Mutating a nanobody against oyster lysozyme 2

The target is lysozyme 2 from Crassostrea virginica: SISDQCLRCICEVESGCRAIGCHWDVYSNSCGYFQIKQGYWTDCGSPGHSMESCADNYNCASGCVRSYMDHYIKYNGCADTCESYARMHNGGPNGCKSSHHHATDNYWRLVQAKGCS

The binder starts as this nanobody, with both chains numbered sequentially: QVQLQESGGGLVQPGGSLRLSCAASGFTFSKNNMYWVRQAPEKGLEWVSTIWPDGKIKYYKDSVKGRFTVSRDNAKNTLYLQMNSLKPEDAAQYYCAKYEPVYDEEAGRYGEIEYRGQGTQVTVSS

Modelled complex:
Amino acid sequence: SISDQCLRCICEVESGCRAIGCHWDVYSNSCGYFQIKQGYWTDCGSPGHSMESCADNYNCASGCVRSYMDHYIKYNGCADTCESYARMHNGGPNGCKSSHHHATDNYWRLVQAKGCS
Amino acid sequence: QVQLQESGGGLVQPGGSLRLSCAASGFTFSKNNMYWVRQAPEKGLEWVSTIWPDGKIKYYKDSVKGRFTVSRDNAKNTLYLQMNSLKPEDAAQYYCAKYEPVYDEEAGRYGEIEYRGQGTQVTVSS
């Protein structure tokens, strides 16, 4: 499962680990601590009253990220590592696969720069 | 091309039941999460239910828990929503939906596209 340290690094990359609300980004809004999108929120169990409110509450948002990662790591064949989780956060359920590394390499480097490995 | 087609809506009395269907094609249905969303007049889209590929993990909006049941038949590429104990507030256009991550070369990062069908109308008589 995704570690607390890895969650912190992703949070820092996405928002400086702050409740920053919603901003339009690549075809839809990305919201909150982890800059999650509607589909991601529905995949993780749709916690809270709305994606927007959940995303701006750290406990709700981090729980959503954990649920998303716990489920998809079982199906995508990727190793249980922060690298896999970071690439999945950036590139979706298959973002950690070698075929997607070119598209998620820059994101992984940003997460590593926050102190994760 | 992703295609989603909803059916099964209609007019019912409060307390009545309806079963919605969504026929899917153009993607590997059995490997994808599927969703029901709805839209009442002058309101935004509201998430209703989620079902995972094997049909075992299901989520519901609080206001429909215990009344609605989502299910899927992966052999028929069909998603269902059984709606019992319908209330006036359930009246809406109902859509099945799928979200897909899409890489944007110009932005150098992934976005998310929502696919929905044309919808099916559920009306609950007053």

All structures and outcomes below are a model's predictions, plausible but untested by experiment.

Q: Does D104V+G111V turn this nanobody into a better or a worse binder?

A: Probably a worse one, by prediction. Both valines, in the binder's CDR3 loop, lie against target V26 and Y27, but V104 cannot make the aspartate's hydrogen bond to Y27. Added nonpolar contact may not repay that loss, though neither mutation is tested alone. The starting design remains the parent sequence, the best so far, on which the next candidate is built.

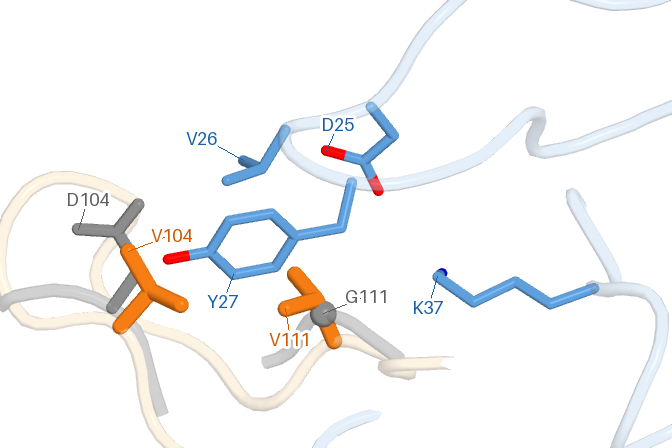
D104V+G111V beside target D25, V26, Y27 and K37, with old side chains gray, new ones orange and target residues blue. Dashes in these pictures mark polar contacts in a single prediction; the text counts only contacts that most of the models share.

Q: True or false: P101R would cost the binder some of its binding to the target.

A: False; it is predicted to gain binding. The CDR3 proline only grazes target G91 and P93, whereas arginine hydrogen-bonds to the backbone of N90 and rests on G92. A long hydrogen-bond donor seems to reach what proline cannot, even though binder E112 loses its bond to the target Y40 backbone. P101R joins the parent sequence.

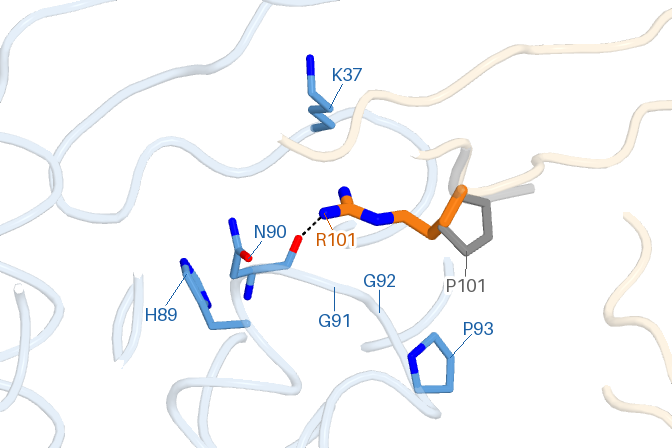
P101R with target K37 and H89 through P93.

Q: Does W52F+Y110M improve binding to the target?

A: No, it is modelled as roughly neutral. In CDR2, tryptophan meets target H71, Y72 and Y75, while the smaller phenylalanine meets D43 and H71. In CDR3, methionine keeps the tyrosine's contact with target G91, loses A103 and forms a backbone-to-backbone hydrogen bond with N90. These trades may cancel, and the parent sequence is unchanged.

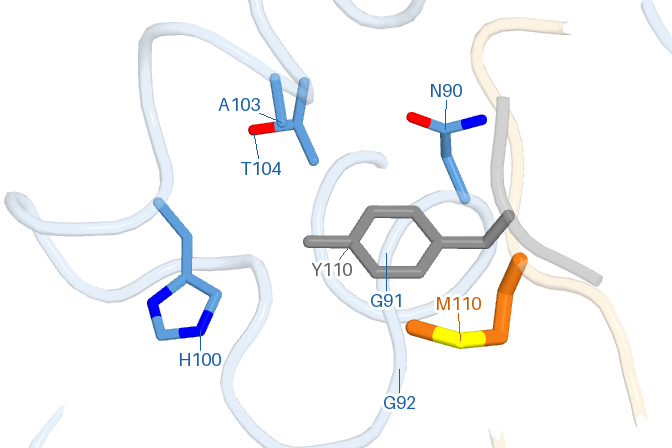
Y110M among target N90, G91, H100 and A103.

Q: Is binding to the target diminished in the W52F+P53F candidate?

A: No; predicted binding is enhanced. Binder F52 keeps the tryptophan's contacts with target H71 and Y72, adds D43 and gives up Y75. Next to it, F53 takes over Y75, where proline had no lasting contact. Two adjacent rings plausibly cover this aromatic helical surface better than one large ring. Both mutations are carried forward.

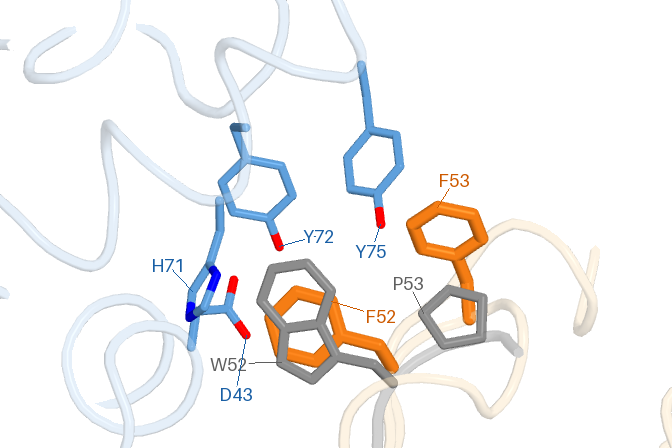
W52F+P53F facing target D43, H71, Y72 and Y75.

Q: Would you be able to tell me whether R101Y+G111S damages the interface?

A: No, binding is expected to hold at about the same level. Binder Y101 lies along target G91, G92 and P93 but lacks the arginine's bond to N90. Replacing a glycine that hardly reaches the target, S111 hydrogen-bonds to target K37 and the backbones of D25 and Y27. However, binder E112 loses bonds to the target backbone at V26 and Q38, perhaps offsetting the gain. Neither mutation is kept.

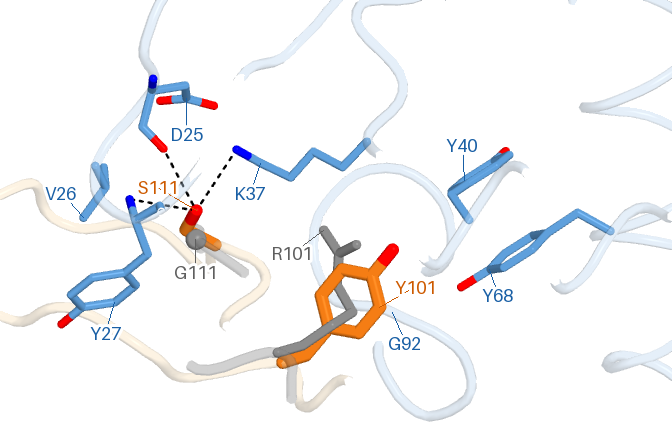
R101Y+G111S with target D25, V26, Y27, K37 and G92.

Q: Could I trouble you to assess whether A107L+Y110M makes a better or a worse binder?

A: A slightly better binder, the model predicts. In CDR3, L107 only brushes target V26, as alanine did. M110 again exchanges the tyrosine's contact with target A103 for a backbone bond with N90. Meanwhile, binder R101 leaves N90 to form a salt bridge with target D43 and touch P93. That charge pairing may help, but it also appeared with the neutral W52F+Y110M, and neither mutation can be credited alone. Both enter the parent sequence.

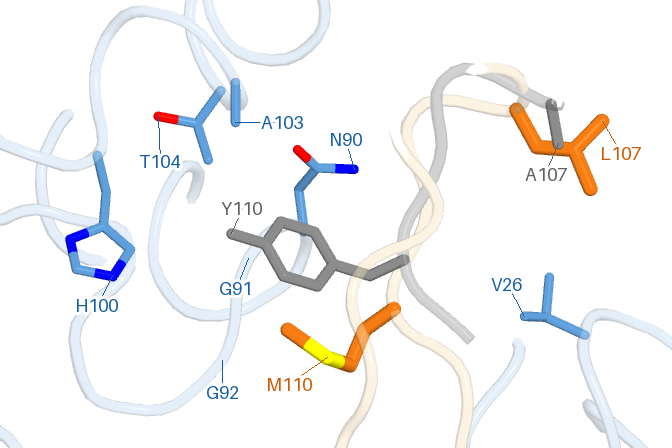
A107L+Y110M near target V26, N90, G91 and A103.

Q: True or false: F52N would cost the binder some binding.

A: True, and the predicted loss is large. Phenylalanine spans target D43, H71 and Y72, while asparagine retains only H71. The salt bridge from binder R101 to target D43 also disappears. Since tryptophan serves here too, the likely requirement is a broad aromatic face, which a small polar amide cannot supply. F52 stays.

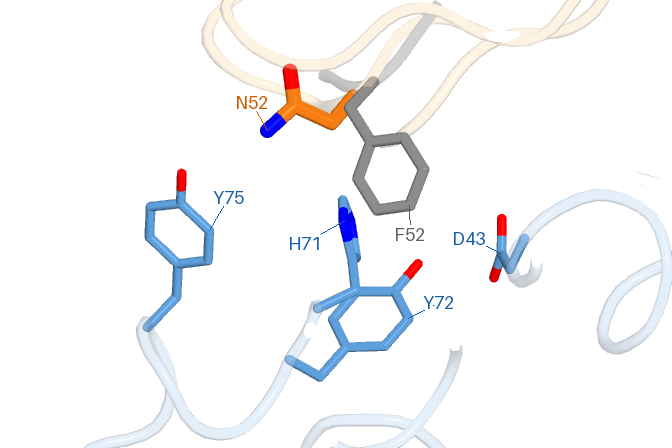
F52N beside target D43, H71, Y72 and Y75.

Q: Does R101K+M110Y improve binding?

A: No, the computed effect is roughly neutral. Lysine keeps the positive charge but sits on target G91 and G92 without the D43 salt bridge. Tyrosine regains target A103 and gives up the backbone bond with N90, while binder D104 recovers its hydrogen bond to target Y27. The salt bridge thus appears replaceable by other contacts. The parent sequence stands.

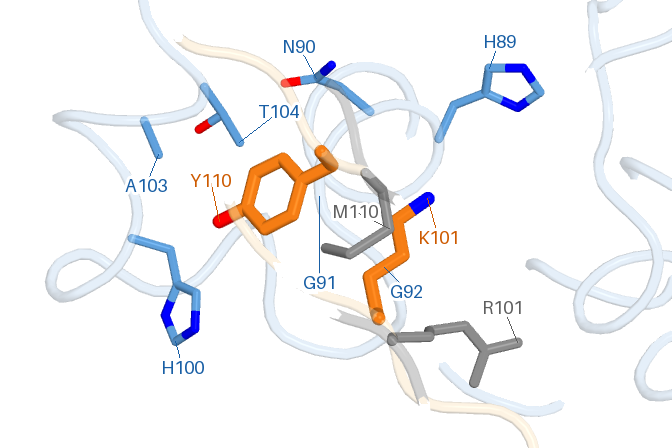
R101K+M110Y with target N90, G91, G92 and A103.

Q: Is binding diminished in the F53P candidate?

A: Yes, predicted binding is greatly diminished. Restoring proline removes this position's contact with target Y75. Binder F52 and N33 also lose touch with target Y72, and binder T50 loses its bond to the target T42 backbone. This single reversal isolates the value of F53, which may both cover Y75 and steady its neighbours. The phenylalanine is retained.

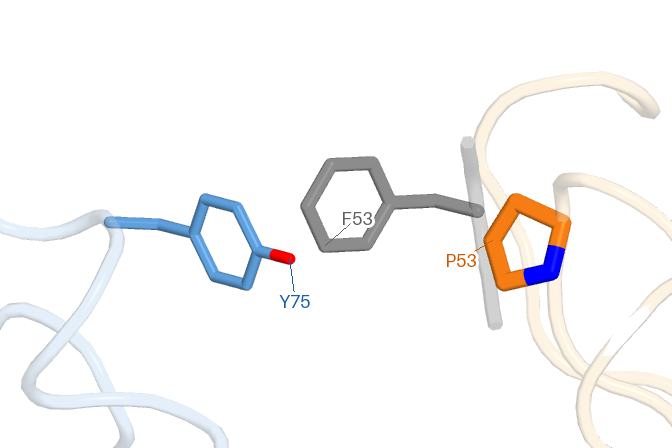
F53P and target Y75.

Q: Can you tell me whether M110Y+E114M damages the interface?

A: Yes, binding is expected to suffer. Tyrosine returns to target N90, G91 and A103 without the methionine's backbone bond, and binder position 114 has no stable target contact as either residue. Farther off, binder T50, F52 and Y59 lose contacts with target T42, Y72 and C44, respectively. M110Y was tolerated alongside R101K, which casts suspicion on E114M, but the local contacts do not explain the result. The candidate is set aside.

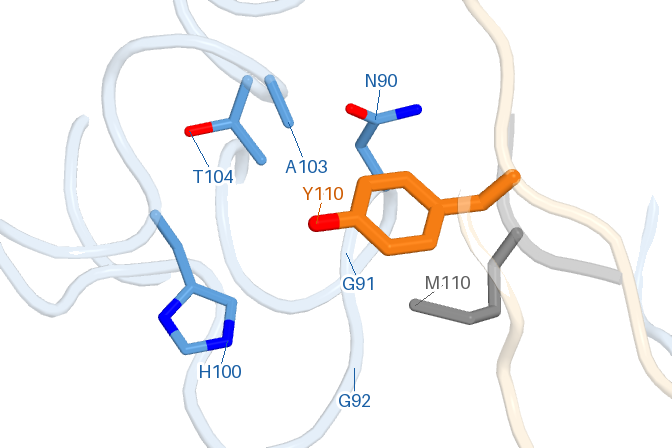
M110Y among target N90, G91, H100 and A103.

Q: Does I57L make this a better or a worse binder?

A: A slightly worse one, as modelled. Both isomers rest against target H71 from CDR2, but with leucine, binder Y59 loses its hydrogen bond to H71, and binder T50 and M110 lose theirs to the target backbone. Isoleucine's branching close to the main chain may seat the region a little better. I57 stays.

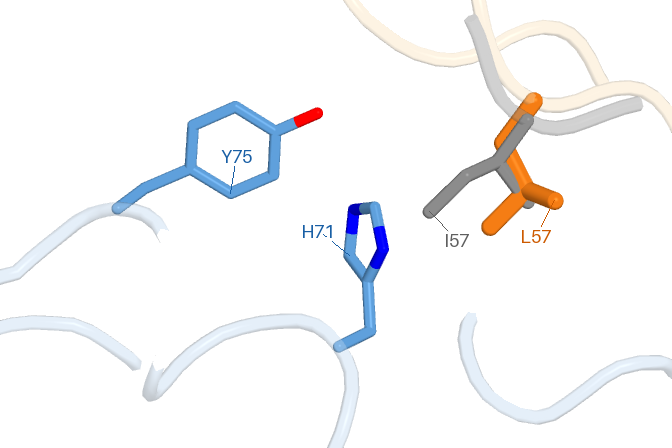
I57L next to target H71 and Y75.

Q: True or false: G111W would cost the binder some of its binding.

A: True, binding is predicted to fall. Glycine only skims target V26 and K37, while tryptophan settles on Y27. Other CDR3 contacts give way, however: R101 with target P93, D104 with target V26, and M110's backbone bond with target N90. The bulky ring may displace the loop, whereas the small serine was tolerated in an earlier pair. The parent sequence keeps glycine.

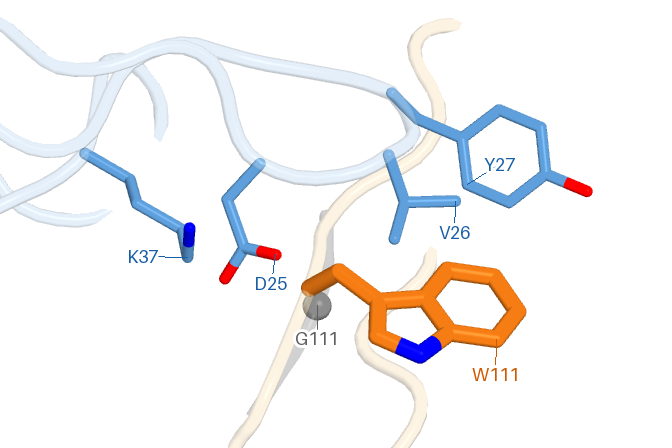
G111W with target D25, V26, Y27 and K37.

Q: Does D104V+R109N improve binding to the target?

A: No, it makes predicted binding far worse. Valine keeps the aspartate's contact with target V26 and adds Y27. The shorter, neutral asparagine replaces the arginine's salt bridge to target D25 with a hydrogen bond, and binder G108 loses its backbone bond to target N90. The missing charge pair is a plausible cause, but D104V also featured in a probably worse candidate, so the blame cannot be assigned. Neither mutation is adopted.

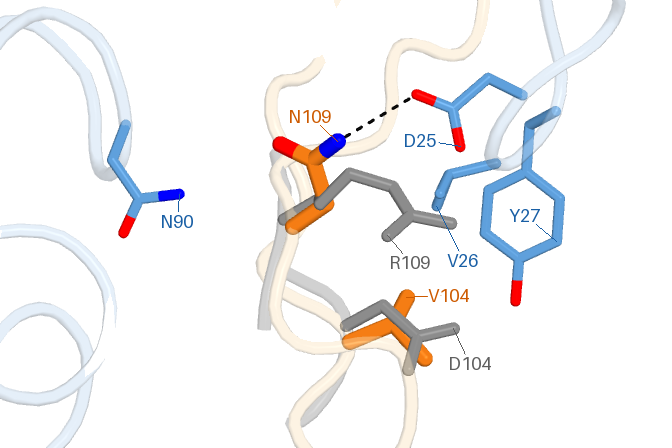
D104V+R109N near target D25, V26, Y27 and N90.

Q: Is binding diminished in the G111R+E112L candidate?

A: Yes, sharply so in the prediction. In the parent sequence, binder E112 lies against target K37 and G39 and hydrogen-bonds to the backbones of Q38, G39 and Y40, while its own backbone bonds with target V26 and S28. G111 makes only glancing contact. The model cannot place the mutated binder reliably, so its new contacts are unknown. Chemically, leucine cannot mimic a carboxylate accepting hydrogen bonds at the start of a helix, and arginine could crowd the loop or repel target K37. Either could contribute, and both are dropped.

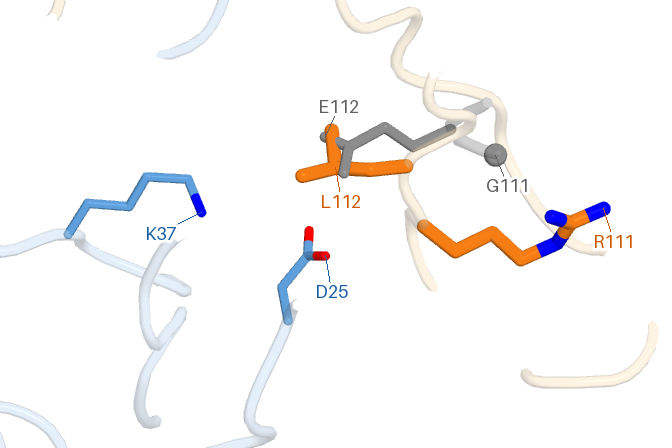
G111R+E112L near target D25 and K37, with the old binder laid onto the new pose.

The best design carries W52F+P53F+P101R+A107L+Y110M and is predicted to bind far better than the start, with a confidently modelled interface: QVQLQESGGGLVQPGGSLRLSCAASGFTFSKNNMYWVRQAPEKGLEWVSTIFFDGKIKYYKDSVKGRFTVSRDNAKNTLYLQMNSLKPEDAAQYYCAKYERVYDEELGRMGEIEYRGQGTQVTVSS

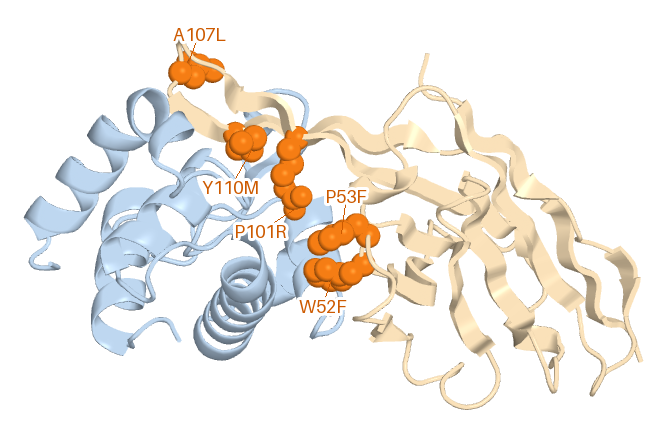
The whole final complex, with the target pale blue, the binder pale orange and side chains that differ from the start as orange spheres.

The predictions favor aromatic side chains at binder positions 52 and 53, covering target H71, Y72 and Y75. This is the clearest lesson, since F52N and F53P each carry a large predicted cost on their own. Nearby, isoleucine is slightly preferred to leucine at 57. At binder position 101, arginine is favored over proline for reaching target N90 through P93 or D43, and lysine and tyrosine are comparable within paired mutations. Position 110 accepts methionine or tyrosine, with a slight edge for M110 together with L107.

The predictions also favor keeping binder E112 against the target backbone at Q38 through Y40, binder R109 opposite target D25, and the binder's acidic D104 and E114, although that evidence comes only from paired mutations. Binder position 111 is best kept small. What they discourage is bulk at 111, loss of either ring at 52 or 53, and exchanging these charged CDR3 residues for neutral or greasy ones.